# An antibody Fv against a Roadblock/LAMTOR2 domain

The binder covered a stretch of β-strands and neighbouring loops on a Roadblock/LAMTOR2 domain-containing protein from Vitrella brassicaformis, a surface mixing hydrophobic side chains with charged ones. All structures were computed, and every change in binding described here was a prediction rather than a measurement.

Target sequence: MASSRASQPAMVIDTTSGKILRRDGKFDGDAEAVAAAVGKVVRNTGRMINKAEALHRVTVTFENAEYVILPISKDETRVFKKA

Starting heavy and light chains: VH: QVQLPESGPRLVKPSETLSLTCSVSGESIDIDDAFWTWIRQHPGKGLEWIGNIILIEFADYSPSLKTRLTISIDTSKNQFYLRLNSATAADTAVYYCARFGRVYTEDGWFVYGMDVWGQGTTVTVSS VL: DIVMTQSPLSLPVTPGEPASISCRSSQSLESSSGYSRLDWYLQKPGQSPQLLIYLVSNRFSGVPDRFSGSGSGTYFTLKISRVEAEDVGVYYCMQLTFFPPTFGQGTKVEIK

Numbering runs sequentially along each chain, without an antibody scheme. Binder residues are labelled heavy-chain or light-chain, and unlabelled residues belong to the target. Each variant was compared with the parent sequence, the best design up to that point.

## CDR-H2 and CDR-H3

Heavy-chain F58E+Y61D+W109M+Y112Q was expected to be a weaker binder. In the parent, heavy-chain Phe58 lay against Ala10, Val12, Asp24, Arg78 and Phe80, while the other replaced rings met Arg5, Lys74 and Ile72. The variant could not be placed reliably. Losing so much aromatic surface was a plausible cause, though no single mutation could be blamed.

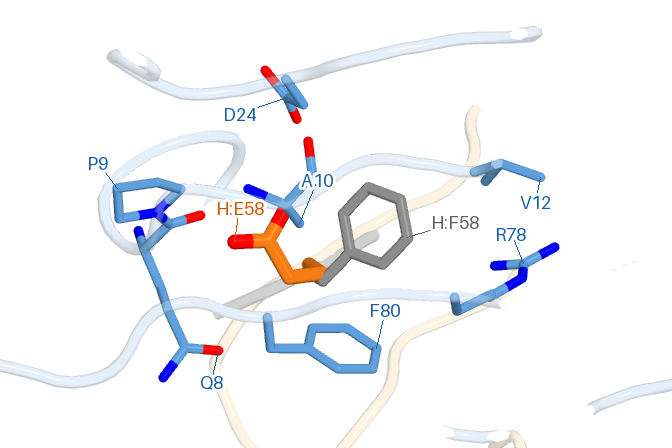
Heavy-chain F58E overlaid on the parent pose near Val12, Arg78 and Phe80, with the old side chain gray, the new one orange and target residues blue. Here and below, any dashes link polar atoms that lie close in one sampled model; the text goes by what most predictions agree on, which may be fewer bonds.

Heavy-chain D107G was expected to enhance affinity and was carried forward. The aspartate had formed a salt bridge with Lys74, whereas glycine made no lasting contact, and heavy-chain contacts with Arg57 and Arg5 also dropped away. These losses did not explain the gain; perhaps glycine let CDR-H3 bend more comfortably.

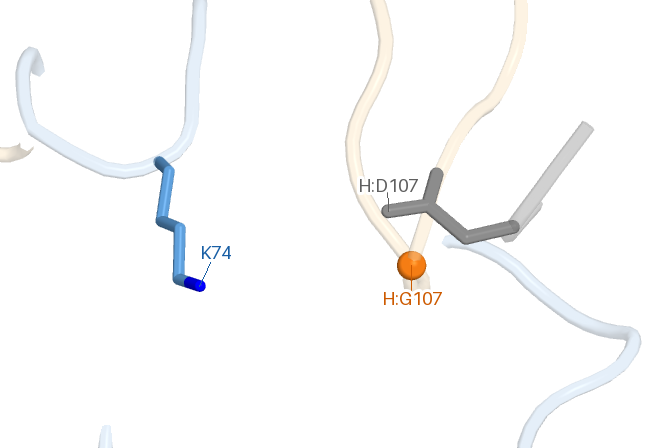
Heavy-chain D107G with the target's Lys74.

Heavy-chain E57D+F58D+W109Y with light-chain F99L came out far behind in the prediction, and its orientation was uncertain. Heavy-chain Glu57 had touched Gln8, heavy-chain Phe58 had covered Ala10 and Phe80, heavy-chain Trp109 had met Val42, Ser73 and Lys74, and light-chain Phe99 had leaned on Arg22. Among these mutations, a short carboxylate facing Phe80 seemed an especially poor substitute for a ring.

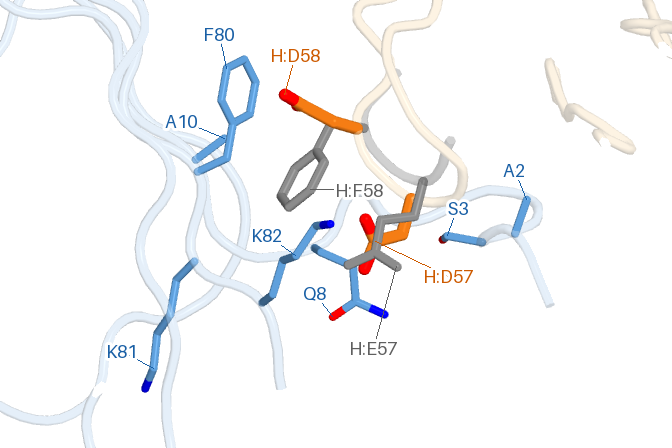
Heavy-chain E57D+F58D overlaid on the parent pose near Gln8, Ala10 and Phe80.

On its own, heavy-chain A59V was expected to reduce affinity sharply. Neither alanine nor valine held a contact with the target, and heavy-chain Leu55 actually gained one with Leu70, so the interface offered no clear explanation.

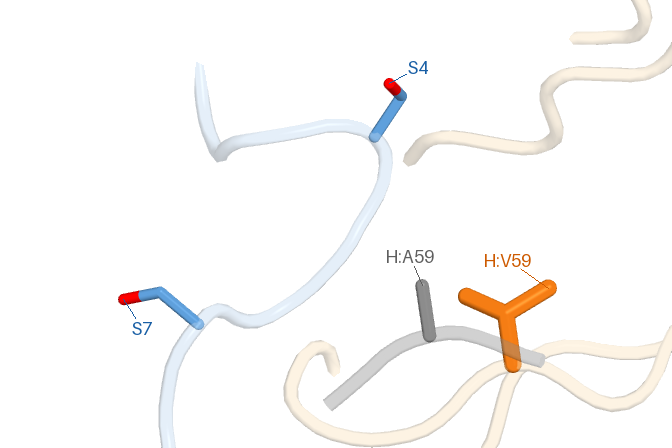
Heavy-chain A59V with the target's Ser4 and Ser7.

## The loops around His56 and Asp75, and the adjoining strands

Heavy-chain L55T+G108F with light-chain S32D+S33N was expected to be a weaker binder. Heavy-chain Thr55 gave up leucine's packing against Val68 and Phe80, while heavy-chain Phe108 reached Lys74, where glycine had only grazed the Lys51–Leu55 stretch. Light-chain Asn33 kept a hydrogen bond to Asp75 and added others. Light-chain Asp32 paired with Lys19 but put a negative charge beside Asp14, serine's former hydrogen-bond partner. The binder shifted and heavy-chain Phe110 left Ala54 and His56, so lost packing and repulsion may have outweighed the new bonds.

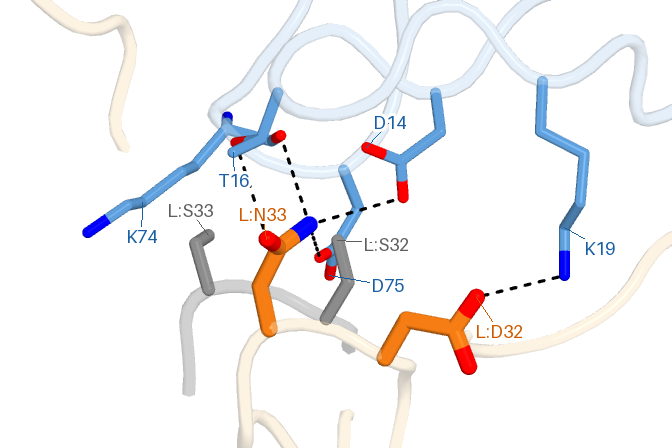
Light-chain S32D+S33N with Asp14, Thr16, Lys19, Lys74 and Asp75.

A much weaker binder was predicted for heavy-chain D33Y+F35V+W109Q+F110I, which had no dependable docking arrangement. The mutations removed the aspartate that paired with Arg57, along with rings that had covered Ile72 and Arg78, Ser73 and Lys74, and Ala54 and His56. Smaller side chains probably could not span those surfaces.

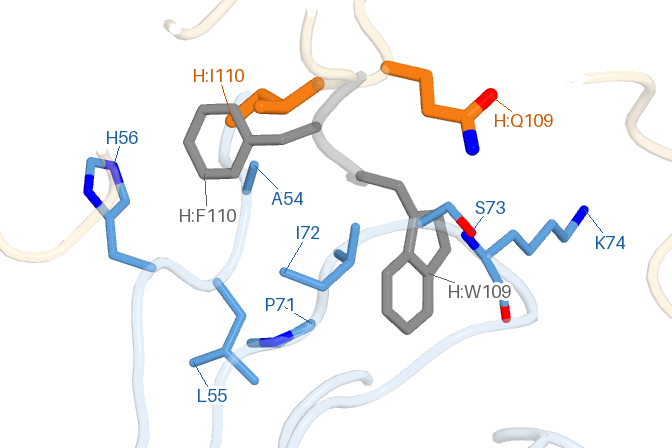
Heavy-chain W109Q+F110I overlaid on the parent pose near Ala54, His56 and Lys74.

Heavy-chain E57L+F58L+R102N also fell far behind in the prediction. The parent residues had contacted Gln8, the Phe80 patch and His56, respectively, with the arginine providing a hydrogen bond. No trustworthy complex emerged, but leucine lacks phenylalanine's flat face and asparagine lacks arginine's reach.

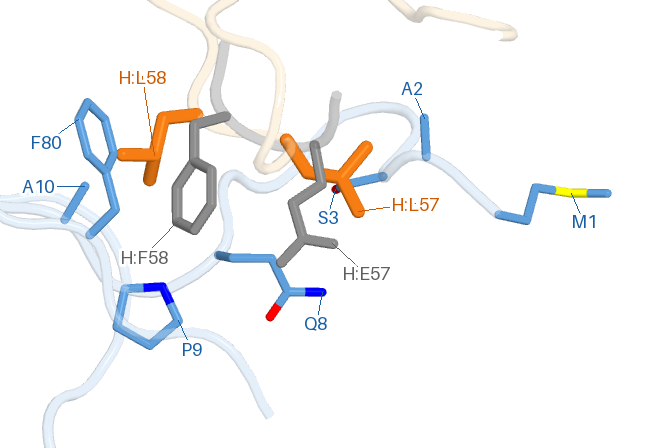
Heavy-chain E57L+F58L overlaid on the parent pose near Gln8, Ala10 and Phe80.

The single mutation heavy-chain F110L was expected to reduce affinity greatly. Phenylalanine had rested against Ala54 and His56, whereas leucine only brushed Ile72 and Ser73 in a shifted complex. Both are hydrophobic, which suggested that the ring's size or shape mattered here.

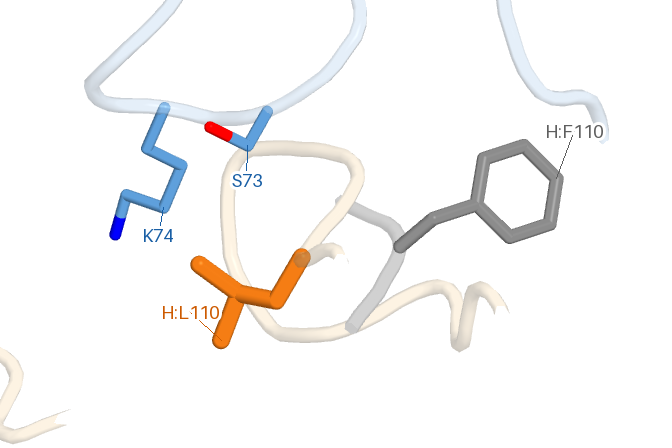
Heavy-chain F110L near Ser73 and Lys74, with the parent binder overlaid on the new pose.

Heavy-chain I29V+A59V with light-chain Y35D came out ahead in the prediction and became the parent sequence. Light-chain Tyr35 had lain against Lys74; aspartate formed a salt bridge with it, despite sitting close to the like-charged Asp75. Neither heavy-chain site held a target contact before or after, although heavy-chain Asp32 regained Arg57 and heavy-chain Phe58 reached Val79. The salt bridge was an attractive explanation but was not tested alone. The earlier penalty for heavy-chain A59V apparently depended on context or was outweighed.

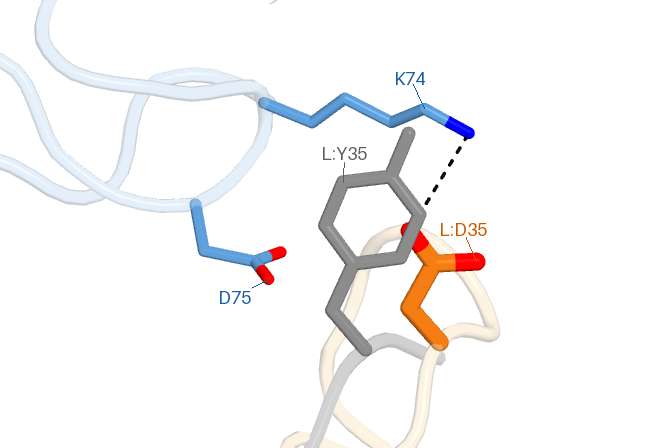
Light-chain Y35D with Lys74 and Asp75.

## The strand face and CDR-L1

Heavy-chain F35Y+L55S with light-chain S32R was expected to be a far weaker binder. Heavy-chain Tyr35 kept the ring's contacts with Ile72 and Arg78 and added hydrogen bonds to Glu76 and Arg78. Light-chain Arg32 turned a hydrogen bond with Asp14 into a salt bridge. Heavy-chain Ser55 lost leucine's faint contact with Arg57 and Leu70, and heavy-chain Arg102 lost its bond to His56. These modest losses hardly explained the outcome, though new polar contacts must also repay the cost of shedding water.

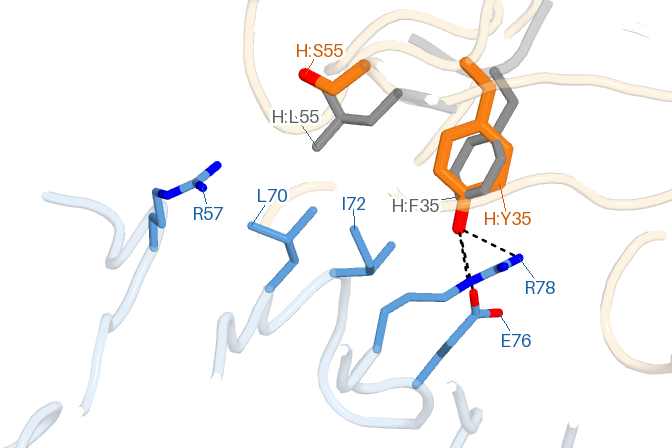
Heavy-chain F35Y+L55S with Arg57, Leu70, Ile72, Glu76 and Arg78.

A large loss of affinity was predicted for heavy-chain F58L+Y112F with light-chain S32A+F99N. The binder moved, and heavy-chain Leu58 kept Phe80 but exchanged Ala10, Leu70, Arg78 and Val79 for Gln8, Val68 and Lys82. Light-chain Ala32 could not hydrogen-bond to Asp14 as serine had. The other mutated sites still met Ile72 and Arg22, leaving the displaced packing and missing hydroxyl bond as likely contributors.

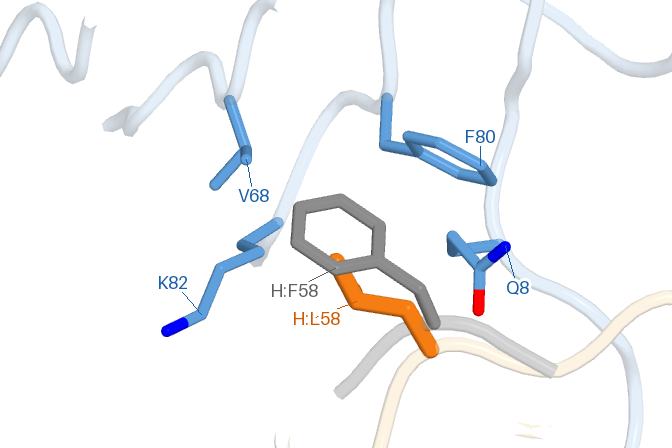
Heavy-chain F58L near Gln8, Val68, Phe80 and Lys82, with the parent binder overlaid on the new pose.

Heavy-chain D60G+Y61S with light-chain S33K+R37F came out well behind in the prediction, without a credible binding mode. Heavy-chain Tyr61 had been out of contact, but heavy-chain Asp60 had bridged Arg22 and Arg78, and light-chain Ser33 and Arg37 had both engaged Asp75. Removing charged partners on both chains probably hurt, and the new lysine may have been repelled by Lys74.

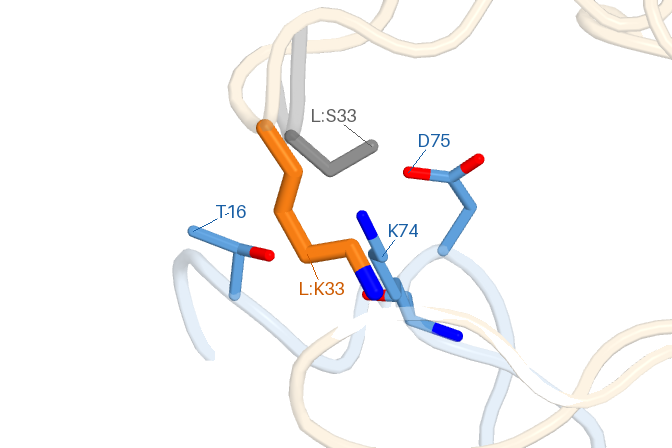
Light-chain S33K overlaid on the parent pose near Thr16, Lys74 and Asp75.

Heavy-chain F35L+E57I with light-chain S31H+R37H was expected to reduce affinity severely, and its placement remained unresolved. The heavy-chain residues had covered Ile72, Arg78 and Phe80, while both light-chain residues had bonded to Asp75. Histidine, bulkier than serine and mostly uncharged, was probably a poor replacement for either.

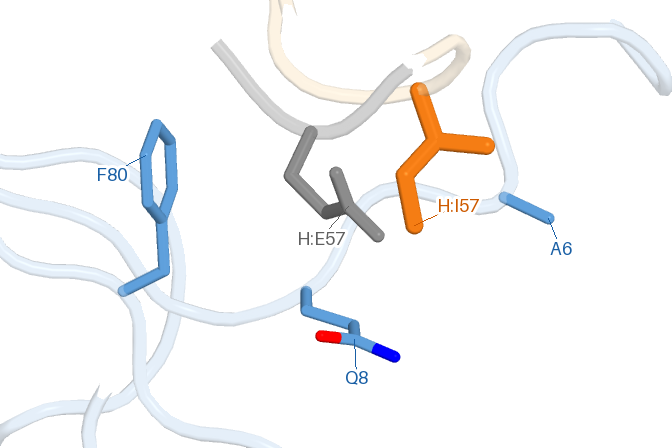
Heavy-chain E57I near Ala6, Gln8 and Phe80.

## The heavy-chain loops and their neighbours

Despite its conservative chemistry, heavy-chain Y61F+R102K+W109F with light-chain S32A was expected to be a much weaker binder. Heavy-chain Tyr61 had no steady partner, but heavy-chain Arg102 had hydrogen-bonded to His56, heavy-chain Trp109 had met Thr15, Ser73 and Lys74, and light-chain Ser32 had bonded to Asp14. The modelled complex was too uncertain to interpret, though several small losses may have added up.

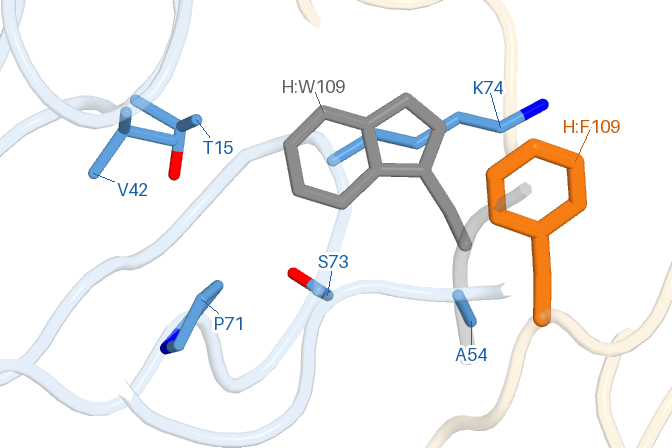
Heavy-chain W109F near Thr15, Ser73 and Lys74.

Heavy-chain L55G+F100D+V103Q+T105D was expected to enhance affinity and was kept. The replaced residues had at most grazed the target, leucine at Arg57 and Leu70 and threonine at Ala54, and of their replacements only glycine lightly touched Arg57. The binder resettled: heavy-chain Asp33 hydrogen-bonded to His56, heavy-chain Ile54 met Leu70, and heavy-chain Glu57 paired with Arg57. Heavy-chain Arg102 released His56, and heavy-chain Phe58 left Ala10. The benefit therefore seemed indirect and could not be assigned to one mutation.

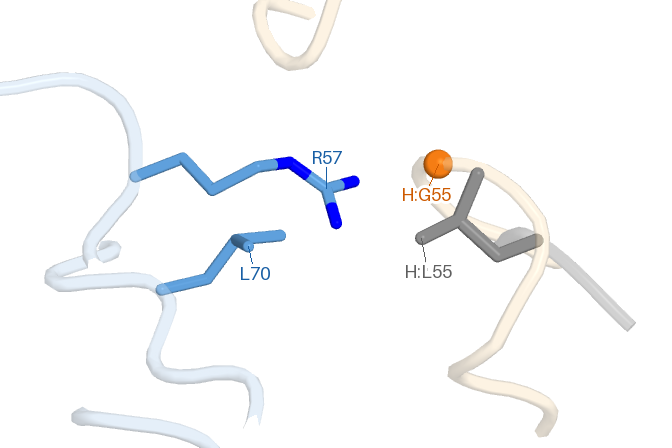
Heavy-chain L55G with Arg57 and Leu70.

## What the target wants from a binder

The best design combined heavy-chain I29V+L55G+A59V+F100D+V103Q+T105D+D107G with light-chain Y35D. It came out far ahead of the start in the prediction, with a moderately confident interface.

Final heavy and light chains: VH: QVQLPESGPRLVKPSETLSLTCSVSGESVDIDDAFWTWIRQHPGKGLEWIGNIIGIEFVDYSPSLKTRLTISIDTSKNQFYLRLNSATAADTAVYYCARDGRQYDEGGWFVYGMDVWGQGTTVTVSS VL: DIVMTQSPLSLPVTPGEPASISCRSSQSLESSSGDSRLDWYLQKPGQSPQLLIYLVSNRFSGVPDRFSGSGSGTYFTLKISRVEAEDVGVYYCMQLTFFPPTFGQGTKVEIK

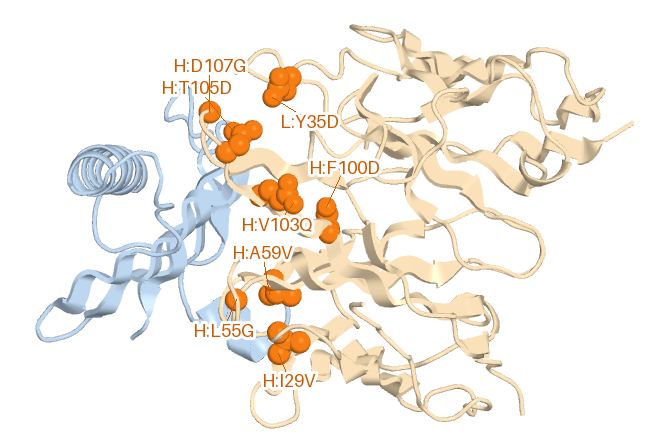
The whole final complex, with the target pale blue, the binder pale orange and side chains that differ from the start as orange spheres.

The predictions favored aromatic side chains over the strands and adjoining loop. Heavy-chain Phe58 covered Val68, Leu70 and Arg78–Phe80, heavy-chain Phe35 met Ile72 and Arg78, and heavy-chain Trp109 met Ala54, His56 and Ile72. Every variant replacing them fell behind, although always with other mutations present. Only heavy-chain Phe110 was tested alone, and its ring was preferred to leucine, though it held no steady contact in the final model.

Around that core, the models favored acids facing basic residues: heavy-chain Asp32 and Glu57 at Arg57, heavy-chain Asp60 at Arg22 and Arg78, and light-chain Asp35 at Lys74. Small hydroxyl side chains suited the acidic edge, where light-chain Ser31, Ser32 and Ser33 bonded to Asp14 and Asp75.

The predictions argued against shrinking the contacting rings, replacing those serines, or assuming that an extra salt bridge must help. The gains came mostly with mutations at positions that had little target contact, while the aromatic core stayed intact.